# Mutations in a helical minibinder against a PRC-barrel protein

Target, a PRC-barrel domain-containing protein from Nitrolancea hollandica Lb (possibly one domain of it): MTPPELLMMARIRAGMDVCDSEGVKIGTVEKIYTAADYGVPPPRFAPVVVEPYLRVDSDGKQLFIPFGAISDVTDDCVVLTVIRDRIGEQWWDQKPSFLKG

Starting binder, 63 residues: NKRKKRKELLKVVIKLLQELIDELLKWAFMAFDNGDKKNFKEYMKEVKKYMDLRMKYVKELAQ

Predicted starting complex, target first:
Amino acid sequence: MTPPELLMMARIRAGMDVCDSEGVKIGTVEKIYTAADYGVPPPRFAPVVVEPYLRVDSDGKQLFIPFGAISDVTDDCVVLTVIRDRIGEQWWDQKPSFLKG
Amino acid sequence: NKRKKRKELLKVVIKLLQELIDELLKWAFMAFDNGDKKNFKEYMKEVKKYMDLRMKYVKELAQ
């Protein structure tokens, strides 16, 4: 992770709103997955870059959003790179197998 | 104020870096025990990178 990404991740808290790229709320942060939440080392090239994930409650379903899909963290919202109409295309409803908990 | 907010953020970043370093060290030890010299070297290279960054932020926090 880069210094800007680390600083951005440090601002995220459970209970924060999650918004699409236009600022429309789509859910709330339930859990932040860090390196300690990786159950096994992922394949060689992936583990050298440990990407955090968010578990987000969106209308009663869980989304697992990779940190690379976050464009900004404001005082009000974790802002995603995509509009809400494109969220279904991202396969975020599938929990990555390397995450525990 | 802005300076106080930054110091609070740096404390969180330092903790996150420590957790990342600890996990990479665990993976490095696993690679070493398995005789996987290539992965061991790659994990230790990442450890050094994050230790240097953590030291930078610790020094900034002490100012």

The site was largely nonpolar. Along the binder's first helix, L9, V12, V13, L16 and L17 covered a helical stretch of the target comprising L6, L7, M9, A10 and R11. Farther along, binder L20 met target V50, E23 met A35, and W27 lay against the loop residues Y38, P41, P42 and V50. From the second helix, binder E46 touched target V48, Y50 hydrogen-bonded to the backbone of M1, and L53 rested on P3.

All structures and binding effects described here were computed, and none was measured. Each step introduced mutations into the current lead, the best design up to that point.

## 1. L9S and L53F

Versus the current lead, the L9S/L53F variant was predicted to be the weaker binder. Binder L9 had packed against target L7, A10 and R11, and L53 against P3, but the variant could not be placed reliably. Serine offers little nonpolar surface, and phenylalanine may have been too bulky beside P3. Either could explain the loss, and neither was kept.

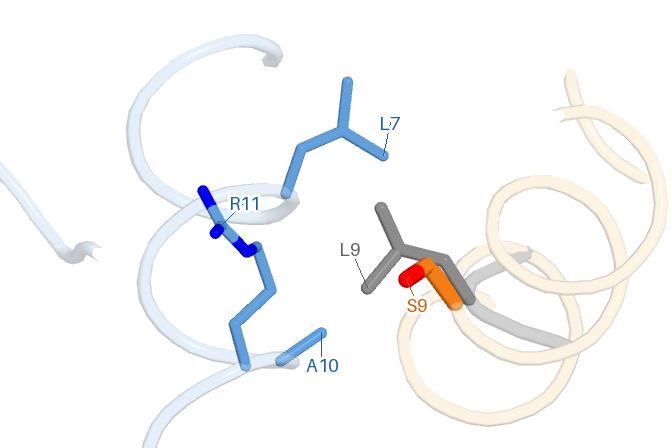
L9S near target L7, A10 and R11, with the old side chain gray, the new one orange and target residues blue. These views use one predicted model apiece and draw its polar contacts as dashes; a bond that most other predictions lack is treated as absent in the text.

## 2. M30L and Y50M

Carrying M30L and Y50M, the modelled complex appeared less stable than that of the current lead. Binder M30 had only grazed target P41, whereas Y50 had bonded to the M1 backbone. The variant had no dependable binding mode. Methionine lacks the tyrosine hydroxyl, making Y50M a plausible cause, although the pair did not separate the two effects.

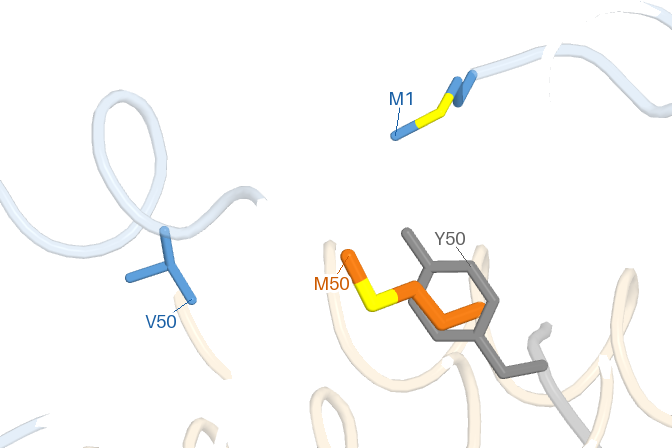
Y50M on the binder, with target M1 and V50.

## 3. N39L

The predicted outcome of N39L was a gain in binding. Asparagine at this second-helix position had made no consistent contact, while leucine packed against target R44. The aliphatic part of an arginine can accommodate a nonpolar neighbor, which may have accounted for the gain. N39L was carried forward.

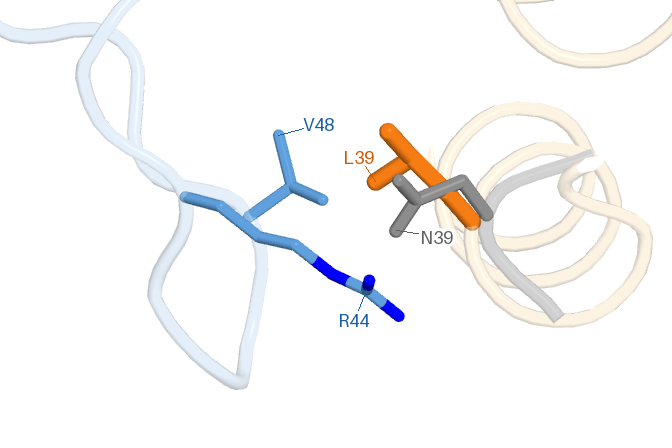
N39L, with target R44 and V48.

## 4. W27T and L53M

W27T and L53M were evaluated together and severely hurt predicted binding. Binder W27 had spanned target Y38, P41, P42 and V50, and L53 had covered P3; the variant's position on the target was uncertain. Aromatic rings pack well against prolines, and threonine is far too small to cover the same surface. W27T was therefore the likelier cause, though L53M may have contributed.

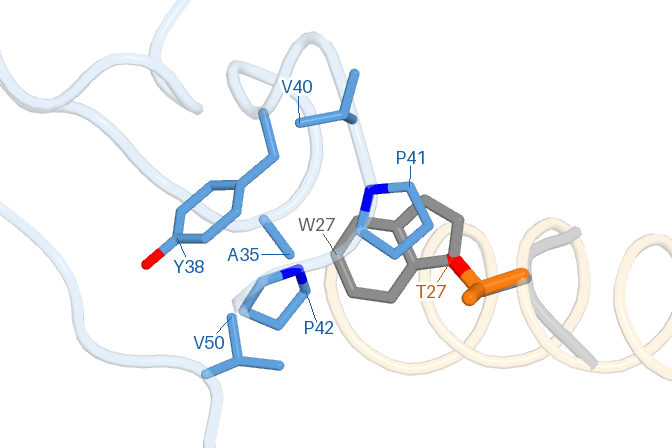
W27T, laid onto the earlier design's pose, with target A35, Y38, V40, P41, P42 and V50.

## 5. E23K

Under E23K, the predicted affinity moved sharply upward. Glutamate had packed only on target A35. Lysine lay along both A35 and A36 and hydrogen-bonded to the Y38 backbone. Elsewhere, binder L16 gained contact with target T34 and E19 with A36, while M30 lost its touch on P41.

Unlike a carboxylate, the lysine amine can donate a hydrogen bond to a backbone carbonyl. That bond and the wider packing apparently outweighed any repulsion from nearby target K100. This variant became the current lead.

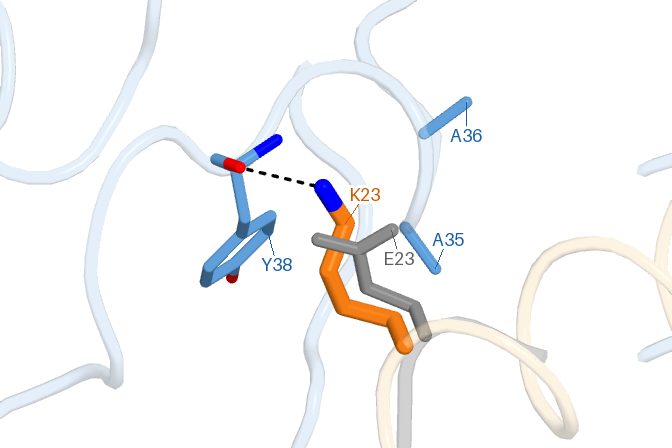
E23K, with target A35, A36 and Y38.

## 6. L24N and E46A

Versus the current lead, the L24N/E46A variant was predicted to bind more strongly. Binder residue 24 only brushed target V48 and V50, whether as leucine or asparagine. By this stage E46 had no persistent target contact, and alanine made none either. The contacts did not explain the gain, nor could it be assigned to one mutation. Both were carried forward.

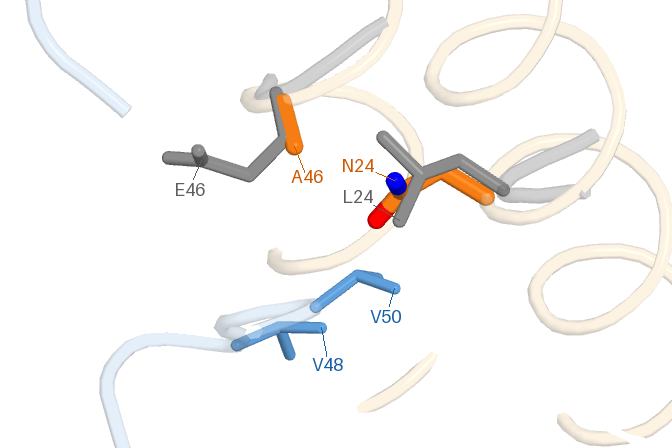
L24N and E46A, with target V48 and V50.

## 7. V13I and K49M

Carrying V13I and K49M, the modelled complex appeared much less stable. Binder V13 had sat against target L6 and L7, while K49 had made only marginal contact with M1. No reliable placement emerged for the variant. The extra carbon of isoleucine may have crowded a close-fitting patch, but losing the lysine could also have mattered.

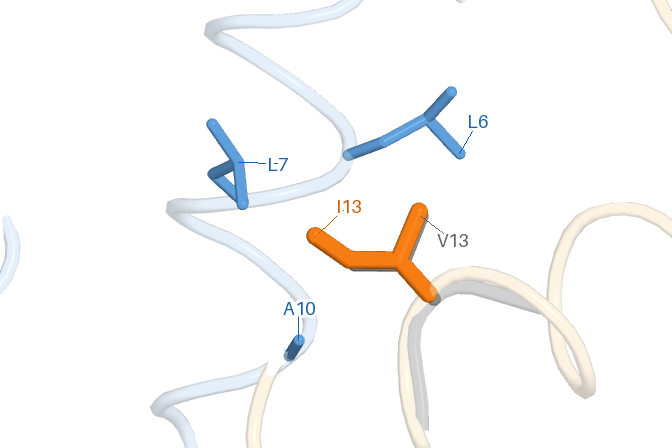
V13I, laid onto the earlier design's pose, with target L6, L7 and A10.

## 8. Y50V

The predicted outcome of Y50V was a large loss of binding. Valine at binder position 50 made no lasting target contact, so the hydrogen bond to the M1 backbone disappeared, and binder L53 also lost its packing on target P3. This single mutation suggested that the tyrosine's reach and hydroxyl helped hold the second helix against the target's N-terminus, consistent with step 2.

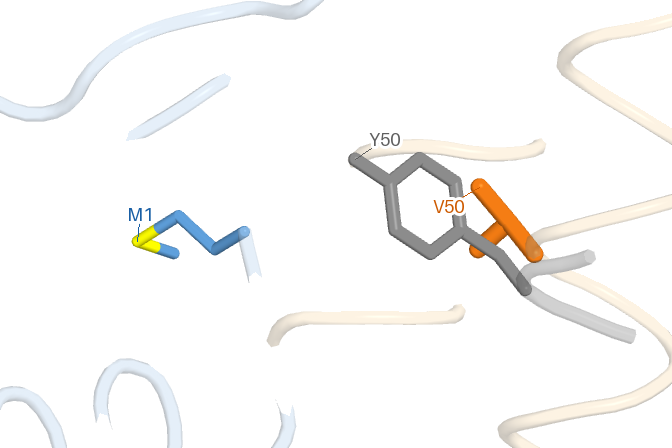
Y50V, with target M1.

## 9. R6E and L20H

R6E and L20H, evaluated as a pair, hurt predicted binding. Binder R6 had just touched target L7, and glutamate lost that slight contact. Histidine at position 20 retained the leucine's contacts with target A35 and V50 and added M1. The added contact brought no net benefit, perhaps because a polar ring suited these nonpolar neighbors poorly. The charge reversal at position 6 remained an alternative explanation.

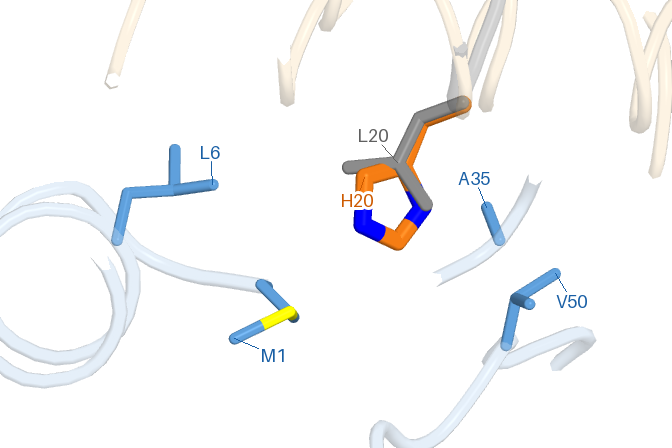
L20H, with target M1, L6, A35 and V50.

## 10. L16A

Under L16A, the predicted affinity dropped steeply. Binder L16 had bridged target M9 and A10 on one side and T34 on the other, and without it the binder had no well-defined placement. Alanine favors helices, so the loss more probably reflected missing nonpolar bulk in the middle of the interface than a damaged fold.

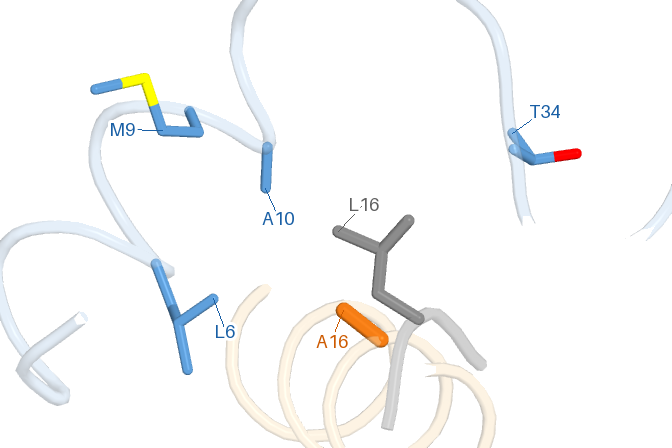
L16A, with target L6, M9, A10 and T34.

## 11. E19D and L20H

Versus the current lead, the E19D/L20H variant was probably the weaker binder, according to the prediction. Binder E19 had hydrogen-bonded to target T34 and packed on A36. Aspartate, one methylene shorter, kept the packing but lost the bond. H20 again touched target M1, A35 and V50. Both variants containing L20H had lost ground, which cast suspicion on the histidine without isolating it.

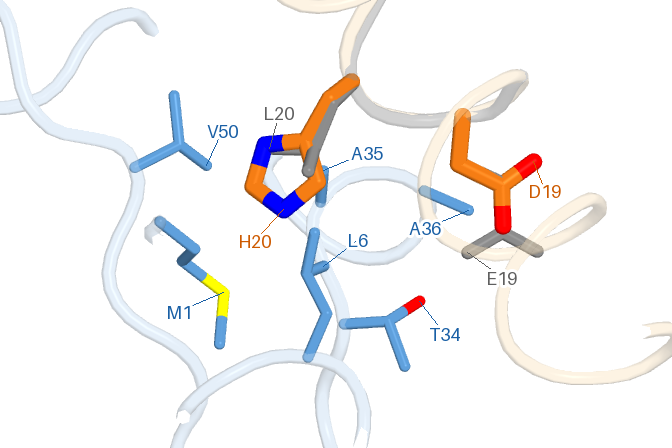
E19D and L20H, with target M1, L6, T34, A35, A36 and V50.

## 12. E19P

Carrying E19P, the complex appeared far less stable in the model. The glutamate's bond to target T34 and packing on A36 gave way to an unresolved binding mode. A proline side chain cannot make that bond, and the residue also lacks the backbone amide hydrogen needed within a helix. It may thus have both removed a contact and distorted the binder's first helix.

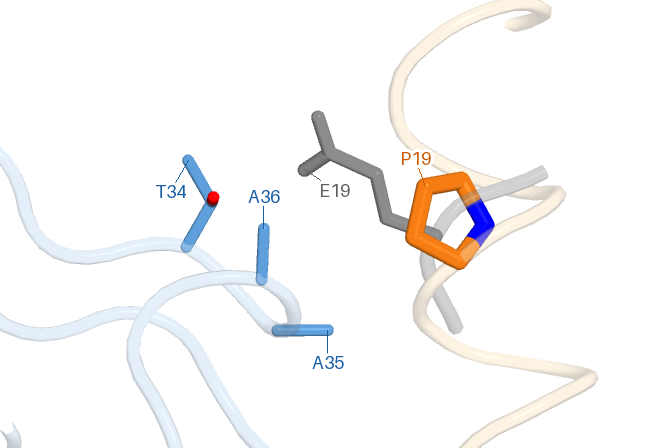
E19P, with target T34, A35 and A36.

## 13. E19I

The predicted outcome of E19I was a large loss of binding, again with no trustworthy placement. Isoleucine is compatible with a helix and could in principle pack on target A36, but it cannot hydrogen-bond to T34. Together with the aspartate and proline variants, this suggested that binder position 19 needed a polar group on a side chain long enough to reach the threonine.

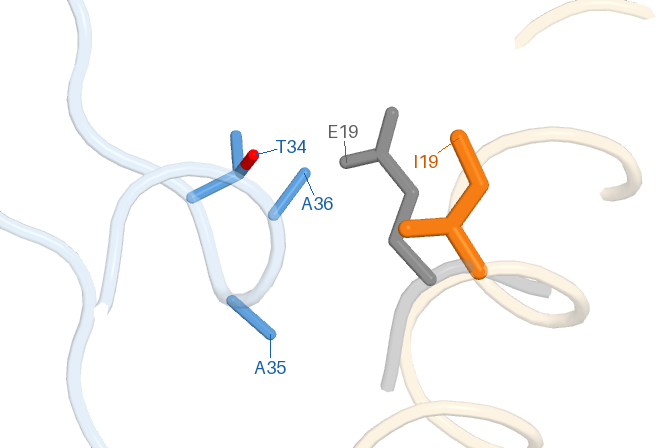
E19I, with target T34, A35 and A36.

## 14. L39N

The reversion L39N neither helped nor hurt predicted binding appreciably. In the current lead, binder L39 no longer packed on target R44 and only skimmed V48; asparagine made similarly slight contact with F45. The advantage seen in step 3 therefore seemed to depend on the rest of the binder. The current lead stood, with L39 retained.

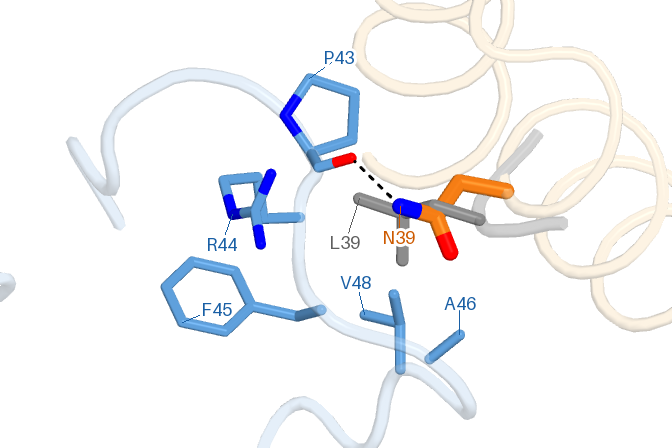
L39N, with target P43, R44, F45, A46 and V48.

## 15. K23N and Y50L

Under K23N and Y50L, the predicted affinity moved far downward. Asparagine at binder position 23 packed on target A35 and bonded to its backbone, but lost the lysine's contacts with A36 and Y38. Leucine at position 50 lost the bond to M1 and found no steady replacement. Binder N24 gained a hydrogen bond to the target V48 backbone, yet the new bonds evidently did not compensate. Steps 5 and 8 suggested that both mutations could have contributed.

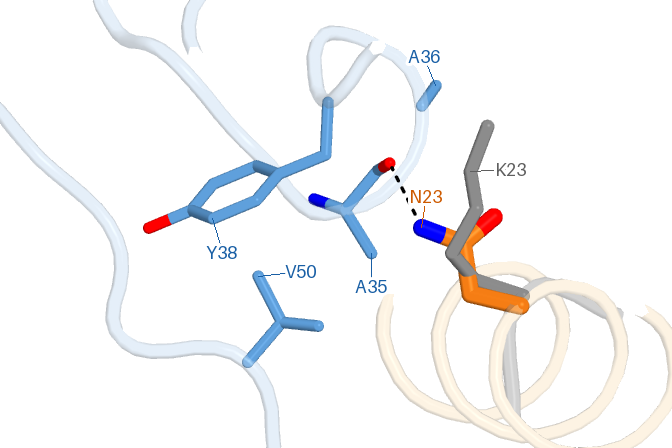
K23N, with target A35, A36, Y38 and V50.

## 16. L17F and K49R

L17F and K49R were evaluated together and greatly hurt predicted binding. Binder L17 had packed on target L6, and K49 had scarcely reached M1. The variant could not be positioned with confidence. Phenylalanine may have overfilled the space beside L6, whereas arginine preserved the charge at a peripheral site. However, both variants altering K49 had fared badly, so a role for that lysine could not be excluded.

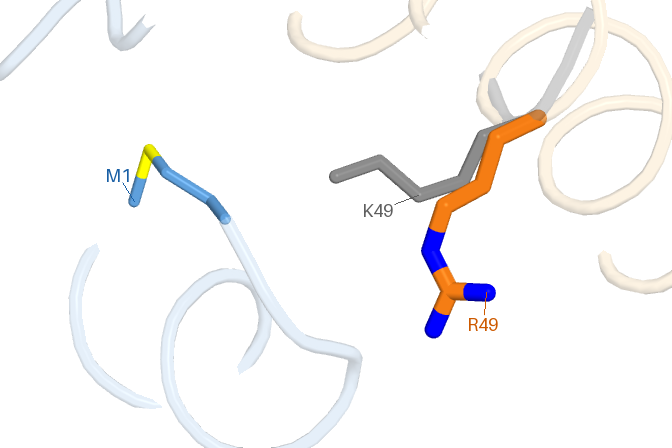
K49R, laid onto the earlier design's pose, with target M1.

## The final design

The best design overall came from step 6 and carried E23K, L24N, N39L and E46A. It was predicted to bind far better than the starting design, with a confidently modelled interface.

Final binder: NKRKKRKELLKVVIKLLQELIDKNLKWAFMAFDNGDKKLFKEYMKAVKKYMDLRMKYVKELAQ

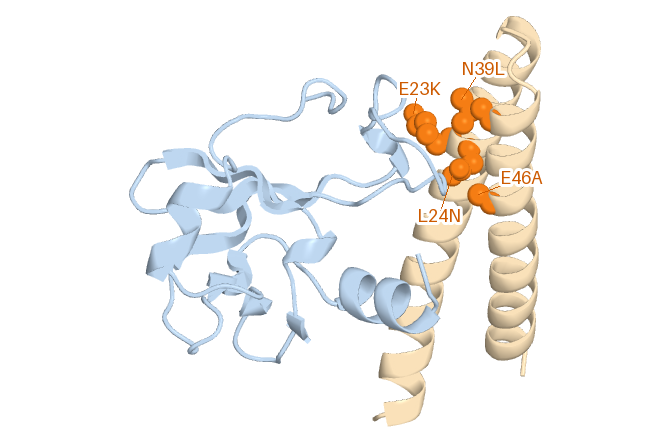
The final complex, with the target pale blue, the binder pale orange and side chains that differ from the start as orange spheres.

## What the target wants from a binder

The predictions favored an aliphatic face on the binder's first helix, with L9, V12, V13, L16 and L17 covering target residues from L6 to R11, and L20 against A35 and V50. Leucine-sized bulk at position 16 had the most direct support. A large aromatic at position 27 suited the target loop from Y38 to P42, although that position was changed only in a pair.

Three binder residues supplied hydrogen bonds, each apparently requiring reach: glutamate at 19 to target T34, lysine at 23 to the Y38 backbone, and tyrosine at 50 to the M1 backbone, with L53 nearby on P3. Binder positions 24, 39 and 46 made little direct contact and showed no clear side-chain requirement.

The predictions argued against shrinking L16, replacing Y50 with an aliphatic residue, returning to glutamate at 23, or placing proline or isoleucine at 19. More tentatively, because the evidence came from paired mutations, they disfavored small residues at 9 and 27, larger ones at 13 and 17, aspartate at 19, histidine at 20 and asparagine at 23.